Engineer: This site mixes exposed hydrophobic side chains with polar and charged ones, so an antibody has to cover greasy surface without stranding groups that need water or a partner. The target is a type II toxin-antitoxin system RelE/ParE family toxin from Bacteroidota.

Target sequence: MDDLIEVKWTERSLSNAQDIKEYIRVKFTKKEVRKFENLLKQFETTVSNFPTLYPESENQKPLRRAVIHKHTTVYYIFKENAVTVIAMKDNRKLKPKG

Starting antibody Fv: VH: EVQLVQSGAEVKKPGESLKISCKGSGYTSTSQVIGWVRQMPGKGLEWMGLINVYDGYKEYSPSFQGQVTISADKSITTAYLQWSSLKASDTAMYYCARITVEGGAILFSWGQGTLVTVSS VL: DIVMTQTPLSSPVTLGQPASISCRSSQSLLAPSGINLLSWLQQRPGQPPRLLIYEASNRFSGVPDRFSGSGAGTDFTLKISRVEAEDVGVYYCMQLLNRHLTFGGGTKVEIK

Here is the predicted structure of the unmutated complex.
Amino acid sequence: MDDLIEVKWTERSLSNAQDIKEYIRVKFTKKEVRKFENLLKQFETTVSNFPTLYPESENQKPLRRAVIHKHTTVYYIFKENAVTVIAMKDNRKLKPKG
Amino acid sequence: EVQLVQSGAEVKKPGESLKISCKGSGYTSTSQVIGWVRQMPGKGLEWMGLINVYDGYKEYSPSFQGQVTISADKSITTAYLQWSSLKASDTAMYYCARITVEGGAILFSWGQGTLVTVSS
Amino acid sequence: DIVMTQTPLSSPVTLGQPASISCRSSQSLLAPSGINLLSWLQQRPGQPPRLLIYEASNRFSGVPDRFSGSGAGTDFTLKISRVEAEDVGVYYCMQLLNRHLTFGGGTKVEIK
């Protein structure tokens, strides 16, 4: 088994994901919640194999910005052979404070 | 629409150095990751490694670690594959590929290839 | 490394007849998302590879519907329902489950 790059989630990023799931659950359907969850799983697989596939922010290095869906952006760093998800946001929802 | 244009075919002798290039054009803002693939004559495809052209992060397949150098020049959106001392066994077609993600799917866009012939 | 085994090595077919290509992996290519991370590439004579099928069964843009992919886990199949002259070439499967990308040995499709 080849080495996989570890994907870690900060307390903030987990909270962001839960807030987005709740927003989707309330505003849309159970199917849309499942779609969001699958997008996050796809994101994790992608960055565990290609951690630098998404570009670094020009103004916030070493932060990387992954637009995983039309409305959903994941912010992460890749350091010491590990990906750390820092935050995420949904463009339909007000930004969480920092 | 991204296009990758590779440098022209090379005929070399063992022991010579060589640097081949892969230049991207038609750039959008999605990705700057370039992978390299070797195809020996009459053989299949082999993954060599990759580089992110903008930040310089690179990885080598274990089989190619120490055998080649992958590098880039972001000012001209170009990736390079380089040998310090060619061997006859380096005779192959070398492809570059831009790796992107769209809708969660990993997609490859391929350059036209560079034929490298190393013979005495 | 994940070993990818293709059969047959060569598939001579009569124009208009179907072709079927098998790819077997040494371990499951099913990602936690439920997606099989297996792609099919076509390499026409003298040309670079091109993406044909991704995620086991999705046709890439511009690929004719006579091409279809199927399978899951460790066993995958590429089918050409009616082979045309432009389909001559070598077909490769490629796994994307881990970053040490590996390819099948290739299947040559040719017209008899």

Analyst: Structures and outcomes alike are computed, with a model's score rather than an experiment settling each verdict. Numbering runs sequentially along each chain. Every mutant is built on and compared with the reference, the best design so far.

Engineer: What do heavy-chain V33T in CDR-H1 and light-chain L96S in CDR-L3 do?

Analyst: The pair is computed to be unfavorable. Threonine still rests on target L53, as valine does, and serine keeps the backbone hydrogen bond to target N49. The contacts don't explain the decline, though both replacements reduce hydrophobicity.

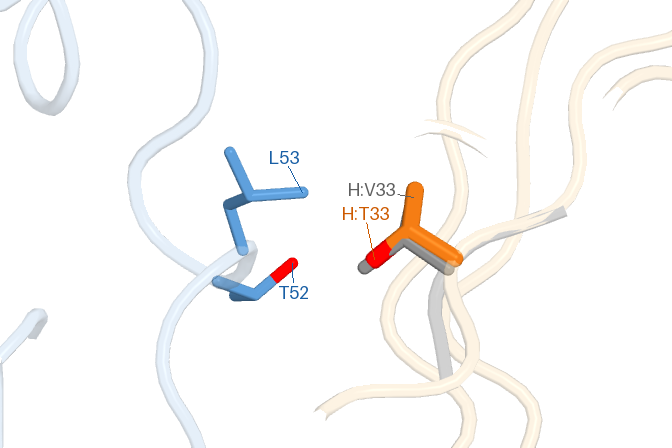
Heavy-chain V33T, with the old side chain gray, the new one orange, and target T52 and L53 blue. Only one of the repeated predictions is pictured each time, with dashes for its possible hydrogen bonds; the text goes by what most predictions agree on, which may be fewer bonds.

Engineer: And light-chain P32Y with I35N, both in CDR-L1?

Analyst: That mutant is inferior by the score. Tyrosine leans on target K41, which proline only grazes, but asparagine gives up most of isoleucine's contact with target Q42. Heavy-chain I106 also loses its packing against target T46. These losses may outweigh the gain.

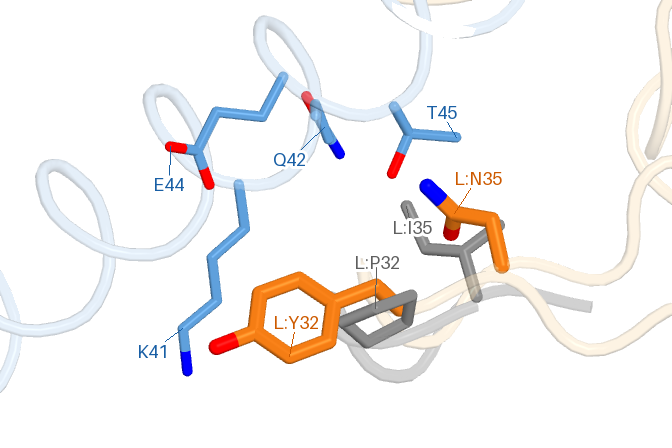
Light-chain P32Y and I35N with target K41, Q42, E44 and T45.

Engineer: How about heavy-chain T30F in CDR-H1 with light-chain R99T in CDR-L3?

Analyst: They are predicted to weaken binding greatly. In the reference, heavy-chain T30 only brushes target P55, whereas light-chain R99 lies along target I5 and N49 and makes a backbone hydrogen bond to the latter. Shortening that long side chain is a plausible cause, but the mutant has no reliable pose to inspect.

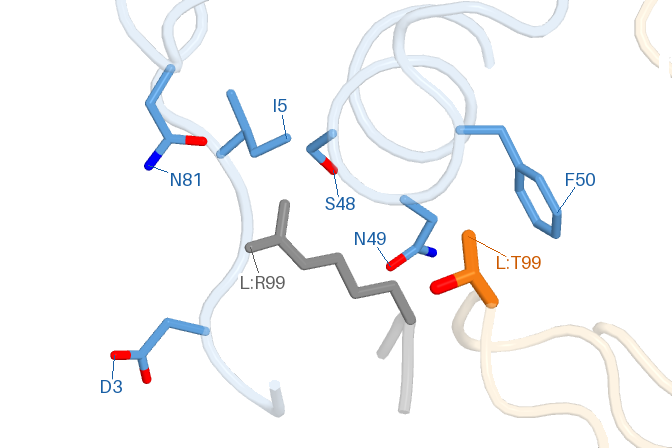
Light-chain R99T with target D3, I5, N49 and F50.

Engineer: What of heavy-chain N52V in CDR-H2 and I106Y in CDR-H3?

Analyst: The result is far inferior by the score. The original asparagine hydrogen-bonds to the backbone of target T52, and the isoleucine sits against target T46 and F50. Valine's side chain cannot make that bond, and tyrosine may be too bulky. Both ideas are inferences, since the mutant's placement is uncertain.

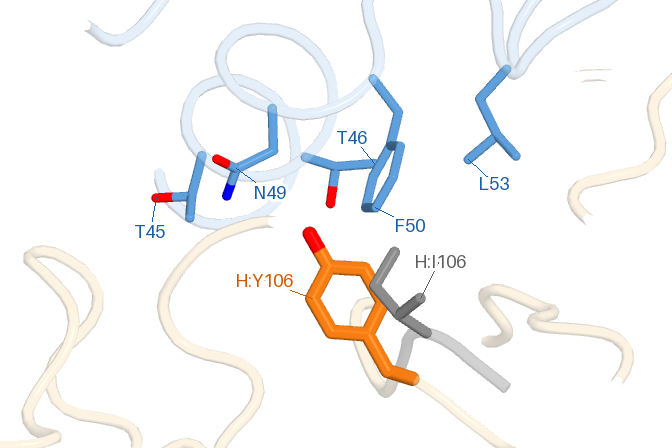
Heavy-chain I106Y with target T46, F50 and L53.

Engineer: Suppose heavy-chain Y57D in CDR-H2 comes with light-chain N98R in CDR-L3?

Analyst: This is computed to be unfavorable. Arginine trades asparagine's hydrogen bond and packing with target D2 for a salt bridge, and reaches target L4. Aspartate stays on target T52 but loses tyrosine's contact with target F78. The new ion pair may not repay the lost aromatic packing.

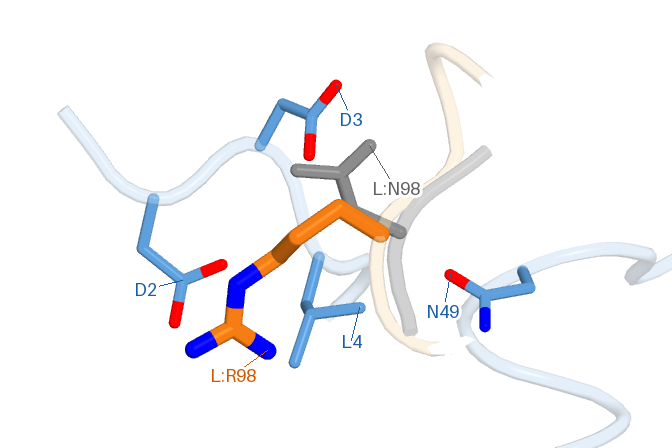
Light-chain N98R with target D2, D3, L4 and N49.

Engineer: What if heavy-chain N52V is paired with G103R in CDR-H3?

Analyst: Binding is predicted to weaken sharply, and no dependable pose emerges. The original glycine merely skims target Q42, while the asparagine side chain that bonds to target T52 is again removed. Two large declines sharing N52V suggest that this bond matters, although neither isolates it.

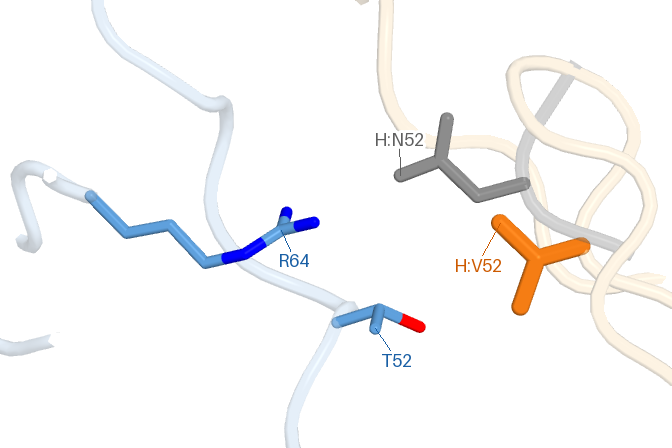
Heavy-chain N52V with target T52 and R64.

Engineer: How do heavy-chain Y57T and V101N, the latter in CDR-H3, fare?

Analyst: They are computed to be strongly unfavorable. Threonine keeps contact with target T52 and hydrogen-bonds to target R64, but loses target F78. Asparagine leaves valine's partners, target L53 and Y54, to touch and hydrogen-bond with target T46. Polar groups pay to shed water, so the new bonds may be poor compensation for hydrophobic contact.

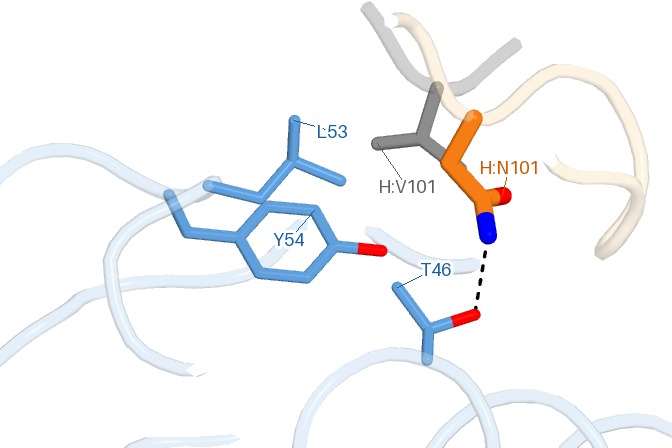
Heavy-chain V101N with target T46, L53 and Y54.

Engineer: And heavy-chain T30D with light-chain Q27L in CDR-L1?

Analyst: The score is essentially unchanged, so the reference stays. Aspartate grazes target P55 just as threonine does, and leucine drops glutamine's faint contact with target M1. Neither position is much engaged before or after.

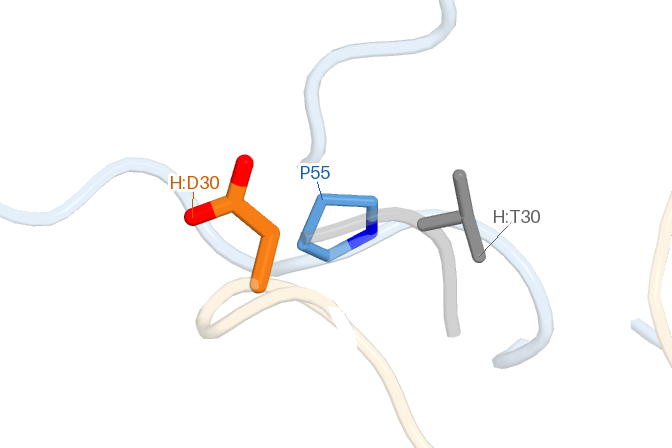
Heavy-chain T30D near target P55, with the old binder laid onto the new pose.

Engineer: What about heavy-chain V101Y together with light-chain E55R in CDR-L2 and light-chain R99H?

Analyst: By the score, that mutant is far inferior. It alters the valine on target L53 and Y54, the arginine on target I5 and N49, and a glutamate just within reach of target Q42. The new arrangement is too uncertain to read, so blame cannot be divided.

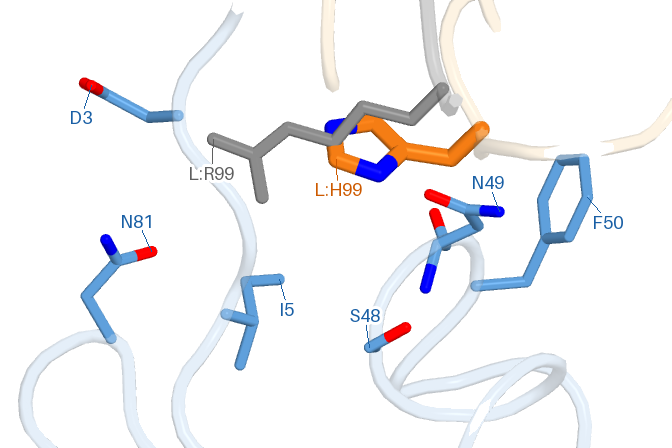
Light-chain R99H with target D3, I5 and N49, the mutant laid onto the earlier design's pose.

Engineer: What happens with heavy-chain L50R in CDR-H2 and G104R in CDR-H3?

Analyst: These replacements are predicted to weaken binding severely. In the reference, the leucine meets target F50, and the glycine lightly touches target Q42 and T46. Burying long, charged side chains there could be costly, though there is no trustworthy pose to confirm it.

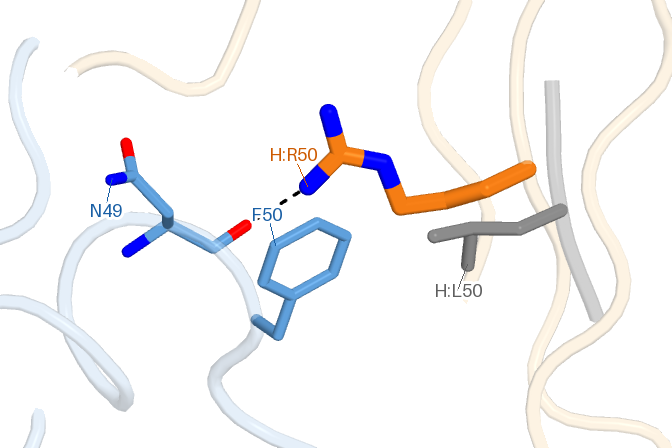
Heavy-chain L50R with target N49 and F50.

Engineer: And light-chain S33R in CDR-L1 with light-chain R99Y?

Analyst: The combination is computed to be highly unfavorable, and its placement is unresolved. The serine sits against target K41, where arginine could meet charge repulsion. Tyrosine might also disturb the fit of light-chain R99 against target I5 and N49. Threonine, histidine and tyrosine there all accompany large declines, though always with other replacements.

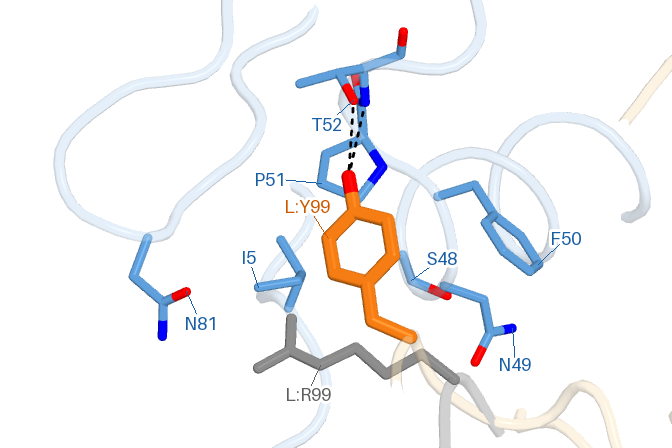
Light-chain R99Y with target I5, S48, N49 and F50.

Engineer: How about heavy-chain S31N and V33I in CDR-H1?

Analyst: This mutant is inferior by the score. Asparagine loses serine's slight contact with target L53, while isoleucine keeps valine's packing on it. Such small contact changes explain little. The starting design remains the reference.

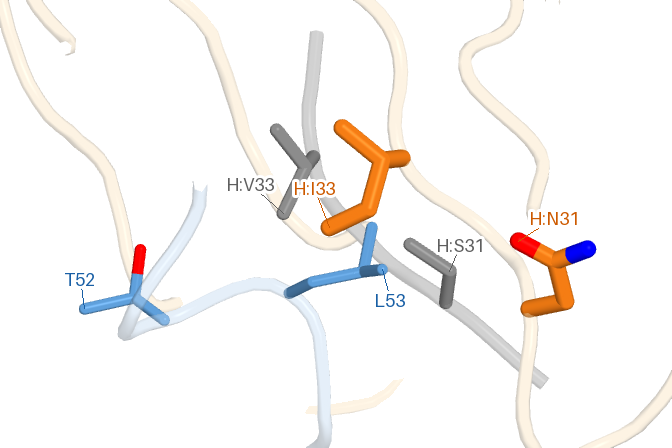
Heavy-chain S31N and V33I with target T52 and L53.

Engineer: What do heavy-chain G104L and light-chain P32D and L96I do together?

Analyst: They are predicted to strengthen binding, and all three enter the reference. Where glycine only skims the surface, leucine nestles among target L39, Q42, F43 and I68, and neighboring heavy-chain G103 gains a backbone hydrogen bond to target Y54. Aspartate engages target K41 more closely than proline does.

There are costs. Light-chain position 96 loses its backbone hydrogen bond to target N49, and light-chain I35 and L101 stop packing against target Q42 and F50, respectively. A like-charge approach between heavy-chain framework K74 and target K61 disappears, but it also does so in several inferior mutants. Filling the hydrophobic patch is the likeliest source of the gain, though that replacement is not isolated.

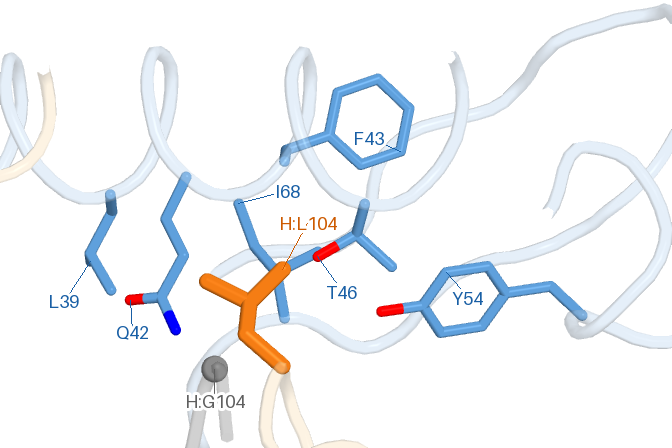
Heavy-chain G104L with target L39, Q42, F43 and I68.

Engineer: What of heavy-chain D55S in CDR-H2 with light-chain L97I in CDR-L3?

Analyst: The mutant is superior by the score and becomes the reference. Aspartate forms a salt bridge with target R64 but also lies near the negative target E56. Serine gives up both interactions, only brushing target T52 and R64. Isoleucine preserves leucine's backbone hydrogen bond to target N49. Relief of repulsion may outweigh the lost bridge, although the light-chain replacement could contribute.

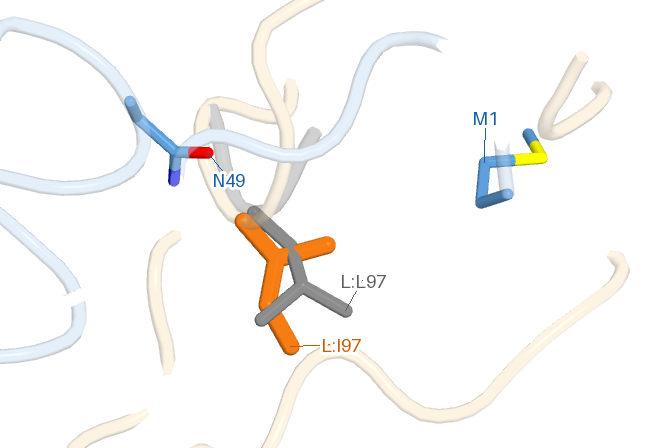
Light-chain L97I with target M1 and N49.

Engineer: And heavy-chain T30H with G103Y?

Analyst: That pair is computed to be favorable, and both are kept. Histidine settles against target P55, where threonine only grazes target P55 and E56. Tyrosine retains glycine's backbone hydrogen bond to target Y54 and spreads its side chain across target V67, I68, H69 and K70. Both add packing, so either could account for the gain.

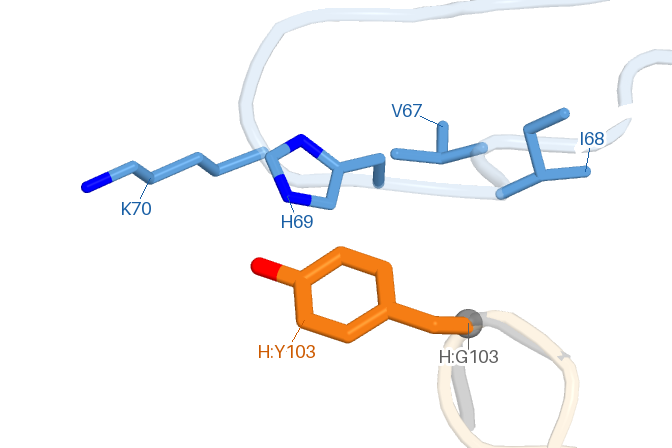
Heavy-chain G103Y with target V67, I68, H69 and K70.

Engineer: Which design is best overall?

Analyst: This last one, which is far superior to the start by the score and has a confidently predicted interface. It carries heavy-chain T30H, D55S, G103Y and G104L, and light-chain P32D, L96I and L97I.

Final sequence: VH: EVQLVQSGAEVKKPGESLKISCKGSGYTSHSQVIGWVRQMPGKGLEWMGLINVYSGYKEYSPSFQGQVTISADKSITTAYLQWSSLKASDTAMYYCARITVEYLAILFSWGQGTLVTVSS VL: DIVMTQTPLSSPVTLGQPASISCRSSQSLLADSGINLLSWLQQRPGQPPRLLIYEASNRFSGVPDRFSGSGAGTDFTLKISRVEAEDVGVYYCMQIINRHLTFGGGTKVEIK

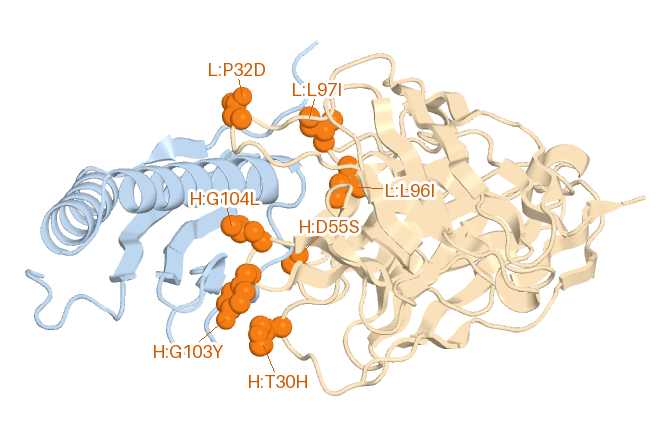
The final complex, with the target pale blue, the binder pale orange, and side chains that differ from the start as orange spheres.

Engineer: So what does this target want from a binder?

Analyst: The predictions favor a hydrophobic center, with aliphatic heavy-chain V33, L50, I99, V101 and I106 covering target F50, L53 and Y54, and aromatic heavy-chain Y57 reaching target F78. They favor designs that extend it around target I68, using tyrosine at heavy-chain 103 and leucine at 104. At the edge, they lean toward histidine at heavy-chain 30 against target P55, and a small neutral residue at heavy-chain 55.

Polar contacts surround this center. Heavy-chain S31 and N52 hydrogen-bond to the backbone of target T52, light-chain E55 bonds to target Q42, and light-chain I97 makes a backbone bond to target N49. Light-chain R99 and H100 bond to target D3, with the arginine also lying across target I5 and N49.

The predictions argue against polar or charged replacements in the hydrophobic center, tyrosine at heavy-chain 101 or 106, and giving up heavy-chain N52 or light-chain R99. A new salt bridge or hydrogen bond does not guarantee a gain when packing is lost. Because every mutant combines replacements, each single-position preference remains an inference.